A minibinder for a nuclear transport factor 2 family protein

The binder covers a mostly helical surface, with adjoining loop and strand residues, on a nuclear transport factor 2 family protein from unclassified Minwuia.

Target sequence: MEFSCAQDRAMTWIEAWNSHDLEAILALYAEDASMASPYIQDLGIDPTGVLTGKTALRGYWARALQRKPNLHFRRQGTFAGADSLVVTYFNEADRLVAEFLRYGTDGLIVQGAAQHSR

Starting 91-residue minibinder: NELIYVKDSDKEAEKALKELAKLLEKAGKNKEFVKGEKFAVLKVKDDVLFVALEGNEIVFTFLNGKEAEKFEKLVEKLAKKVGLKFKGKKR

Computed backbone of the complex, before any changes:
Amino acid sequence: MEFSCAQDRAMTWIEAWNSHDLEAILALYAEDASMASPYIQDLGIDPTGVLTGKTALRGYWARALQRKPNLHFRRQGTFAGADSLVVTYFNEADRLVAEFLRYGTDGLIVQGAAQHSR
Amino acid sequence: NELIYVKDSDKEAEKALKELAKLLEKAGKNKEFVKGEKFAVLKVKDDVLFVALEGNEIVFTFLNGKEAEKFEKLVEKLAKKVGLKFKGKKR
């Protein structure tokens, strides 16, 4: 994708999370989207570290928002791929995270993966 | 809203989660219910109840949506049925 498109998508994703609006976040994703995260694995929610489908993601992200009322991402950078991007940001604890987002042809996220610096 | 319940051991909490998953599946129909090894999710309309096994704890999580009061009542009923002890609540 063009870099300007990747930047717009990365900012939209950051703004959705910073709004704490679960529906705004979910609206960016396809119905069958998957999400991988060290948090999913570390918390013992799923042993593979992957959740698939909006019902599971809605539950997991509702929990994330509940546990982090001060969640706030400050975007650092954006990397554009063919059908994907990586957005880097500092979270509310000033930790660097890299988020991989792959898009379908309808412009919705079909696969997400969080990469934590520690 | 986060409601935290406990059992005496990790194994007893694992058994409680398995029983809770069966009860939640009956409440939610198949397409409104998802489970894994250490979690379950019940969706009612646009609201979800997330249940997680964390050591000897069962943690119920839901936002202040339209179904929040129904979830709190459901959690209290299910916790009693599977013998969970209440530990604490976070808003």

All structures here are models, and the effects on binding are computed estimates that no experiment has tested. Substitutions are always in the binder, and target residues are marked as such. Each variant is made from the baseline, the best design so far, and compared with it.

1. Q: Does the variant with D46→K, F50→W, A52→S and E76→K outperform the starting design at binding? A: Yes, it is predicted to outperform, and it becomes the baseline. The start has no reliable placement on the target, whereas W50, on strand 4, now lies against target G59, Y60 and R63. Glycine lacks a side chain, plausibly leaving room for the broad ring. Loop residue K46 meets target E23 and makes a backbone hydrogen bond with target R58. S52 only grazes target R63, and helical K76 makes no lasting target contact. No single substitution can take the credit.

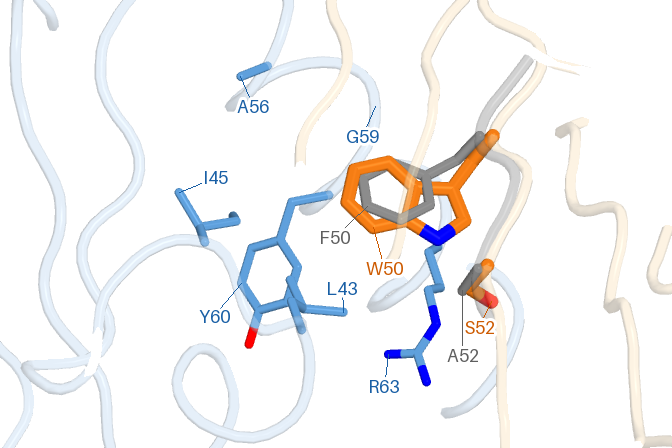
F50→W and A52→S near target G59, Y60 and R63, with old side chains gray, new ones orange and target residues blue. Only one of the repeated predictions is pictured each time, with dashes for its possible hydrogen bonds; the text follows the consensus of the predictions, so the two can differ.

2. Q: Is the variant with K38→I, F39→Y, V48→T and E54→S predicted to be the better binder? A: No, predicted far worse, with no dependable placement. Serine cannot keep E54's salt bridges to target R63 and R67, and threonine adds polarity where V48 rests on target R58 and G59. Either could contribute.

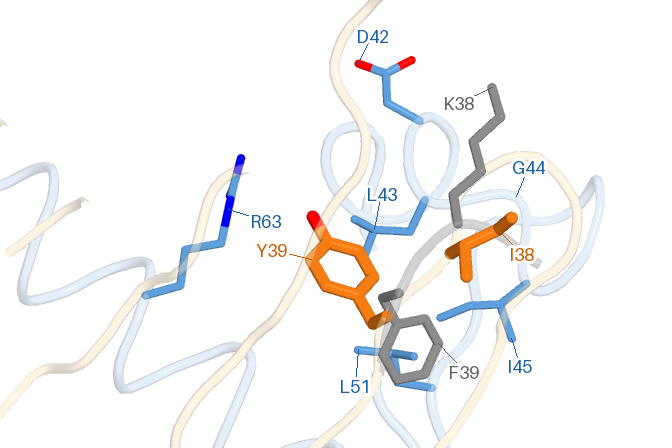
F39→Y and K38→I, overlaid on the baseline pose near target G44, I45 and L51.

3. Q: Would ordering E2→R, E32→Q, V34→A and F39→A give me a better binder than I have now? A: No, a much worse one is expected, and its position is uncertain. E2→R puts a positive charge where strand 1 had a salt bridge to target R67. The alanines probably sacrifice packing, that of V34 against target T55 and of F39 against target I45 and L51.

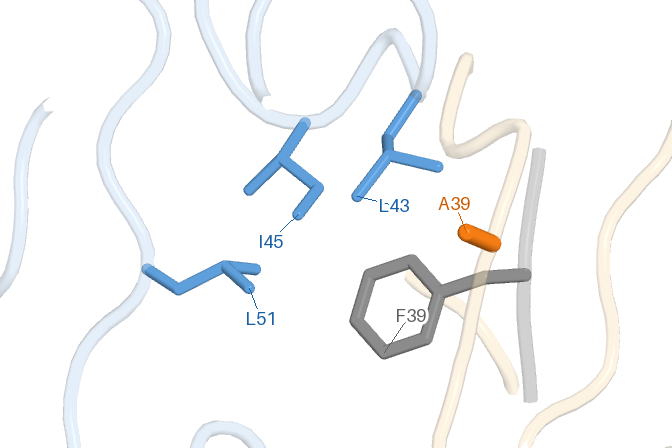
F39→A, overlaid on the baseline pose near target L43, I45 and L51.

4. Q: Does the variant with E32→D and E54→Q outperform the baseline? A: No, it is predicted to underperform badly, without a settled pose. E32, on strand 2, only brushes target T55, so suspicion falls on strand 4's E54. Glutamine has a similar size but lacks the charge that pairs with target R63 and R67.

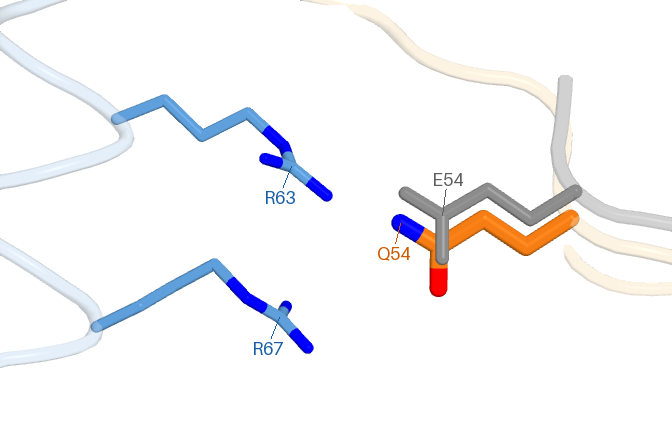
E54→Q beside target R63 and R67.

5. Q: Is the variant with F39→Y and W50→F predicted to be the better binder? A: No, predicted comparable, so the baseline stays. Y39, on strand 3, keeps the contacts with target I45 and L51. F50 still covers target G59, Y60 and R63, and also reaches target I45. Together, these aromatic exchanges appear to preserve the packing.

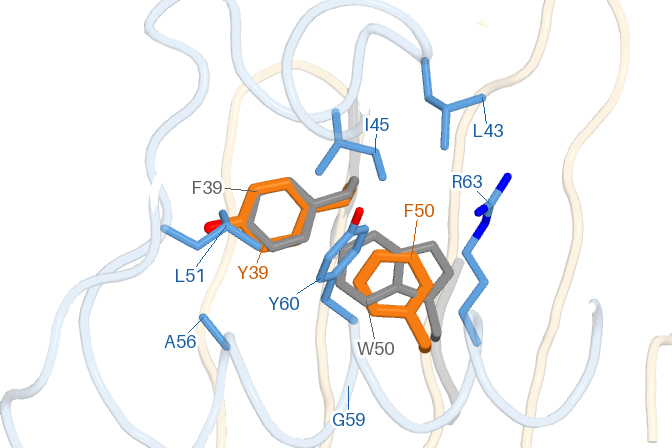
W50→F and F39→Y among target I45, L51, G59, Y60 and R63.

6. Q: Would ordering E37→R, V48→A, F62→Y and L63→V give me a better binder? A: No, a worse one is expected, with no trustworthy pose. Smaller side chains may loosen V48's fit against target R58 and G59, and L63's against target A62 and Q66. In the baseline, E37 and F62 have little or no target contact.

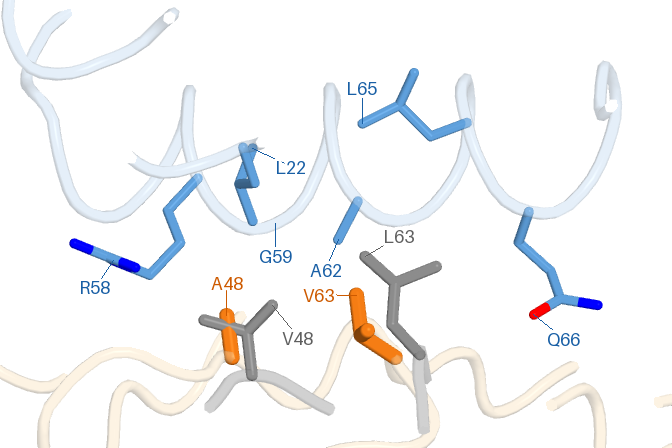
V48→A and L63→V near target R58, G59, A62 and Q66.

7. Q: Does the variant with E2→T, K38→Y, F39→L and V48→L outperform the baseline? A: No, it is predicted to fall far short, and cannot be placed reliably. It gives up E2's charge beside target R67 and F39's ring beside target I45 and L51. The larger L48 may also crowd target R58 and G59.

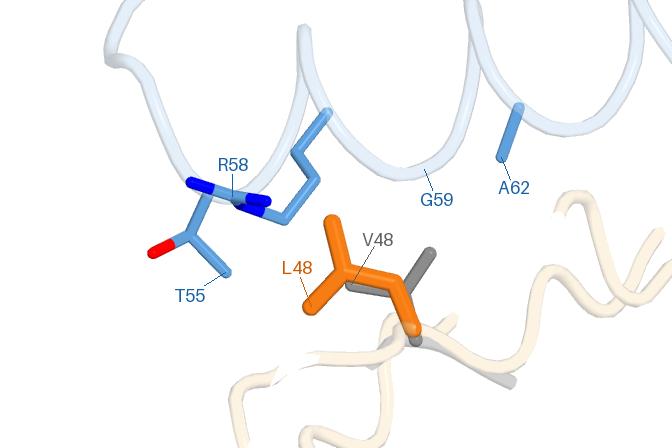
V48→L, overlaid on the baseline pose near target T55, R58, G59 and A62.

8. Q: Is the variant with W50→D and E54→Y predicted to be the better binder? A: No, predicted far worse, with no clear docking position. Strand 4 loses both its ring over target G59 and Y60 and its salt bridges from position 54. Aspartate is probably too small and too costly to bury in the ring's place.

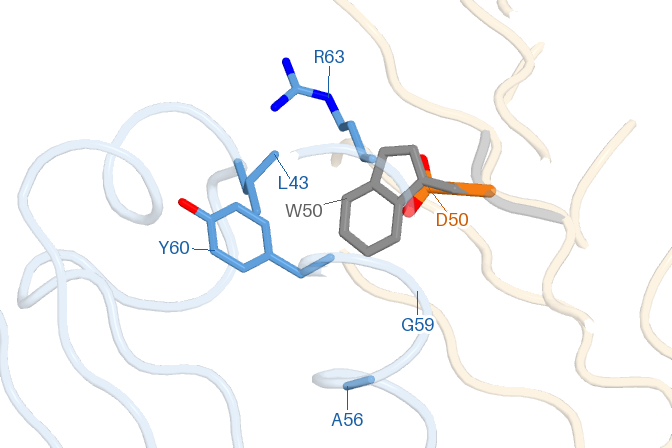
W50→D, overlaid on the baseline pose near target G59, Y60 and R63.

9. Q: Would ordering E2→V, F39→Y, V59→T and F62→G give me a better binder? A: No, a much worse one is expected, its placement unresolved. Valine cannot replace E2's salt bridge to target R67. V59 and F62 only skim the target, but glycine could destabilize strand 5, where both sit.

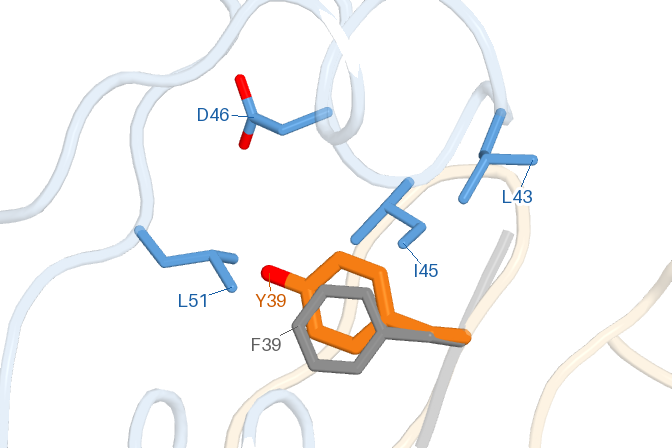
F39→Y near target L43, I45, D46 and L51.

10. Q: Does the E54→Y variant outperform the baseline? A: No, it is predicted to underperform severely. This substitution alone is enough to lose the reliable pose. Tyrosine can hydrogen-bond but is uncharged, which suggests that target R63 and R67 need a negative partner here.

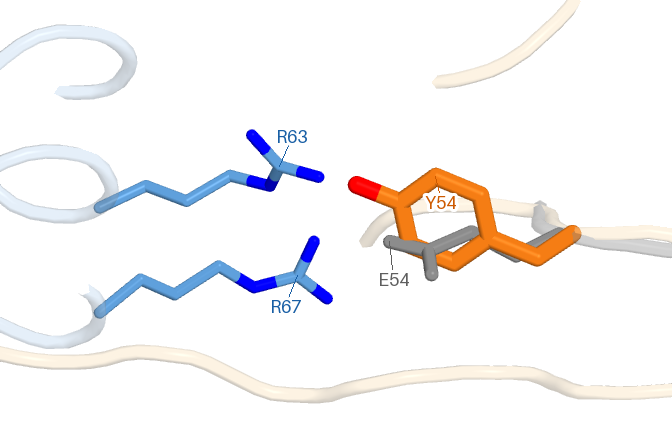
E54→Y, overlaid on the baseline pose beside target R63 and R67.

11. Q: Is the variant with K46→Q, E54→M, F62→L and R91→E predicted to be the better binder? A: No, predicted far worse, without a convincing pose. Methionine removes the charge facing target R63 and R67, a likely cause, while glutamine removes the positive charge near target E23. F62 and R91 had only glancing contact with target Q66.

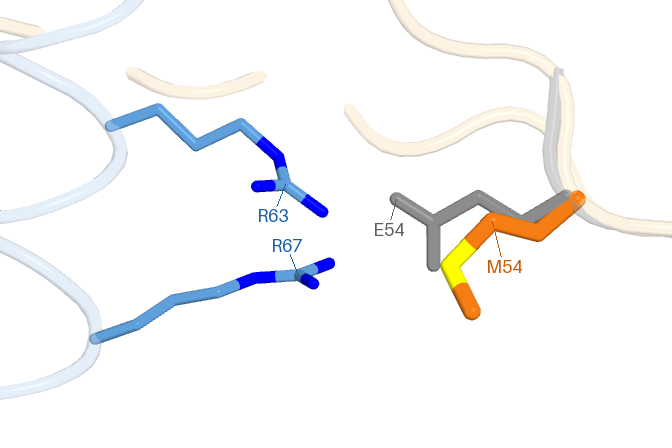
E54→M, overlaid on the baseline pose beside target R63 and R67.

12. Q: Would ordering K43→L give me a better binder? A: No, a much worse one is expected, and the pose becomes uncertain. K43, on strand 3, lies against target T55 and R58. Branched, nonpolar leucine may suit these polar neighbors less than flexible lysine does, though the contacts do not fully explain so large a loss.

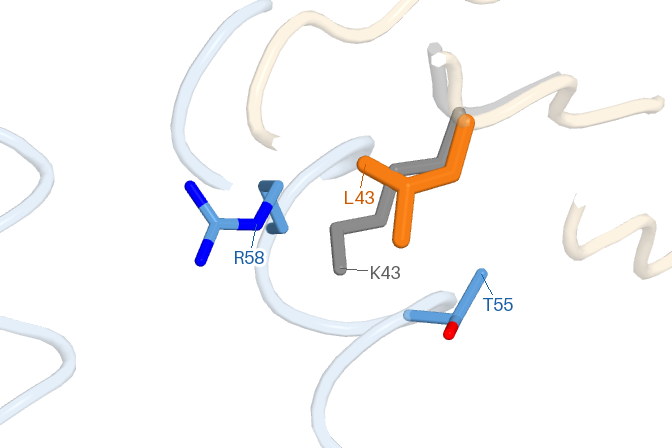
K43→L beside target T55 and R58.

13. Q: Does the F62→Y variant outperform the baseline? A: Yes, it is predicted to outperform, and Y62 is carried forward. Like phenylalanine, it only grazes target Q66, so its own contacts do not explain the gain. Binder E2 newly leans on target Q66, perhaps reflecting a small shift in fit. Variant 6 included this same substitution, showing how a combination can hide a useful change.

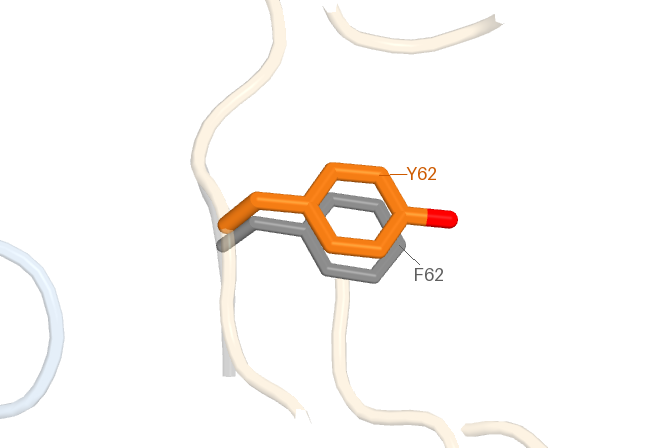
F62→Y, with no target residue close enough to be drawn.

14. Q: Is the variant with E54→W and V59→Q predicted to be the better binder? A: No, predicted far worse, with no secure placement. V59 scarcely meets target R67, so the likelier cause is bulky, neutral tryptophan replacing the salt bridges to target R63 and R67.

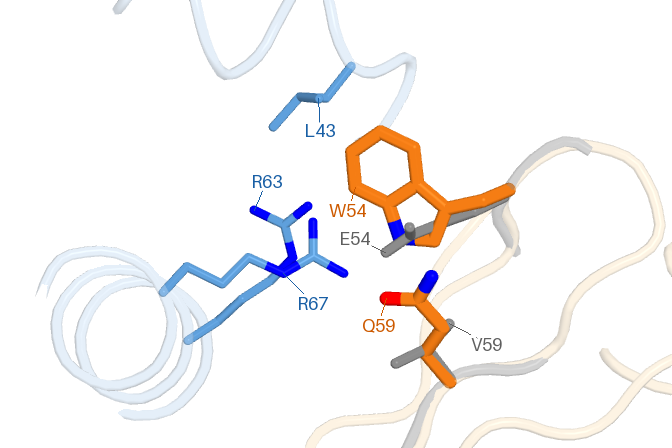
E54→W and V59→Q, overlaid on the baseline pose near target L43, R63 and R67.

15. Q: Would ordering E32→I, K38→H, K46→L and E54→L give me a better binder? A: No, a much worse one is expected, lacking a dependable pose. Losing E54's charge may again be enough. The other substitutions could disturb E32's light touch on target T55, K38's contact with target G44 and K46's backbone hydrogen bond with target R58.

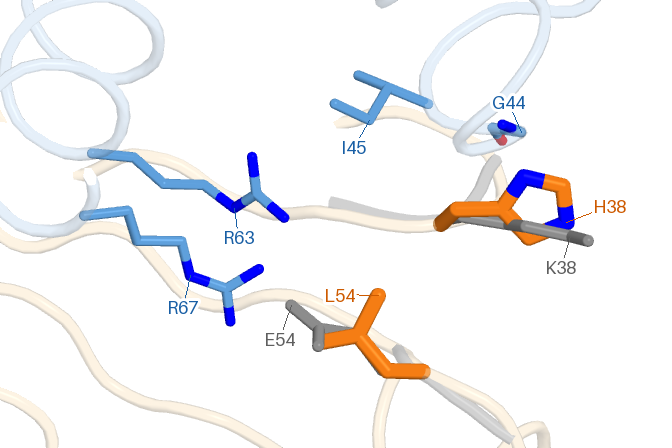
E54→L and K38→H, overlaid on the baseline pose near target G44, I45, R63 and R67.

16. Q: Does the variant with K38→N and F39→Y outperform the baseline? A: Yes, it is predicted to outperform by a wide margin, and both substitutions are kept. Where K38 simply rested on target G44, N38 hydrogen-bonds to that residue's backbone and fits against target I45. A short amide seems well suited to joining these two loops. Y39 retains the contacts with target I45 and L51. The new interactions point toward N38, but neither substitution is tested alone.

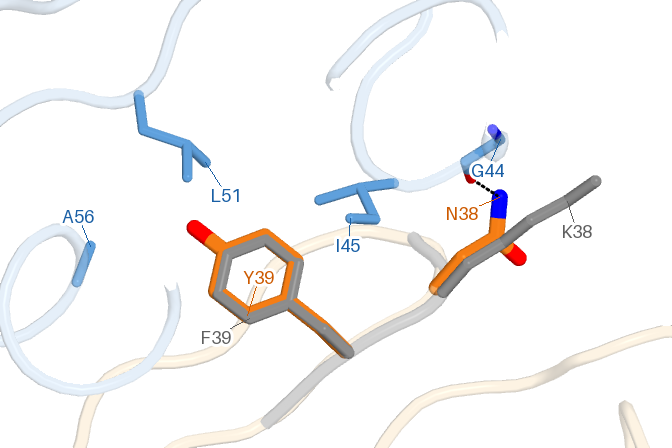
F39→Y and K38→N near target G44, I45, L51 and A56.

17. Q: Is the variant with Y39→H, K43→L, L53→V and L63→R predicted to be the better binder? A: No, predicted far worse, with no reliable position. K43→L is already damaging alone. In addition, histidine offers target I45 and L51 a smaller, more polar ring, and arginine brings charge where L63 nestled against target A62 and Q66. L53 had only marginal contact with target L43.

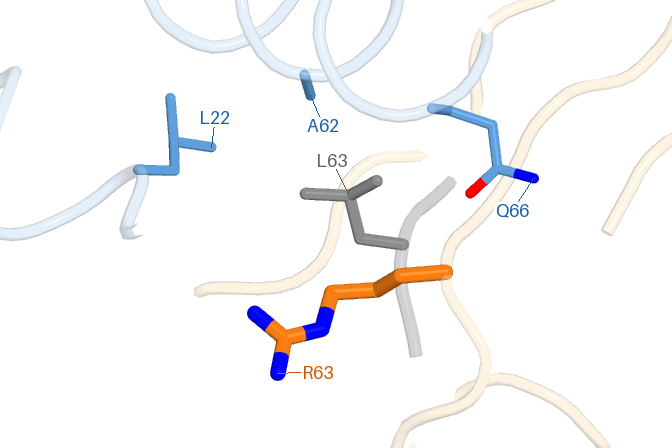
L63→R near target L22, A62 and Q66.

The best design overall is variant 16, predicted to bind far better than the start, with a confidently modeled interface. It carries K38→N, F39→Y, D46→K, F50→W, A52→S, F62→Y and E76→K.

Final sequence: NELIYVKDSDKEAEKALKELAKLLEKAGKNKEFVKGENYAVLKVKKDVLWVSLEGNEIVFTYLNGKEAEKFEKLVKKLAKKVGLKFKGKKR

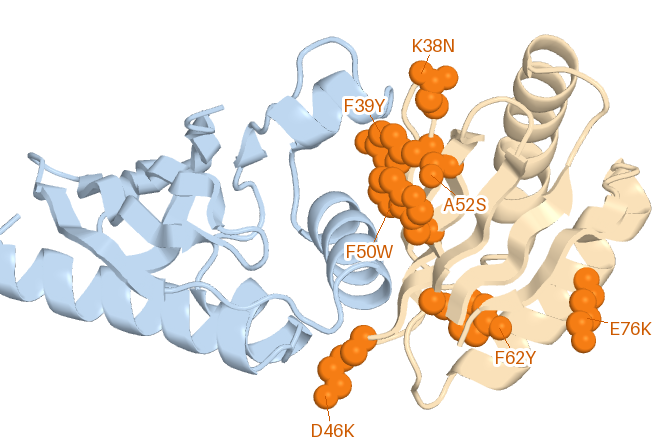
The final complex, with the target pale blue, the binder pale orange and side chains that differ from the start as orange spheres.

For this target, the predictions favor a binder that combines acidic partners for the target's arginines with aromatic packing. The clearest preference is for E54 opposite target R63 and R67, since every variant replacing it fares far worse. E2 also pairs with target R67, though its evidence comes only from combined substitutions. The favored rings sit at binder position 39, against target I45 and L51, and position 50, over target G59, Y60 and R63.

Around these, the models favor N38 bonding to the backbone of target G44, K43 against target T55 and R58, K46 near target E23 and R58, and Y62 at the edge of the interface. V48 and L63 supply nonpolar packing, although neither is tested alone. The predictions argue against neutralizing position 54 or placing leucine at 43 and, less directly, against removing the acid at 2, losing the rings at 39 and 50, or resizing V48.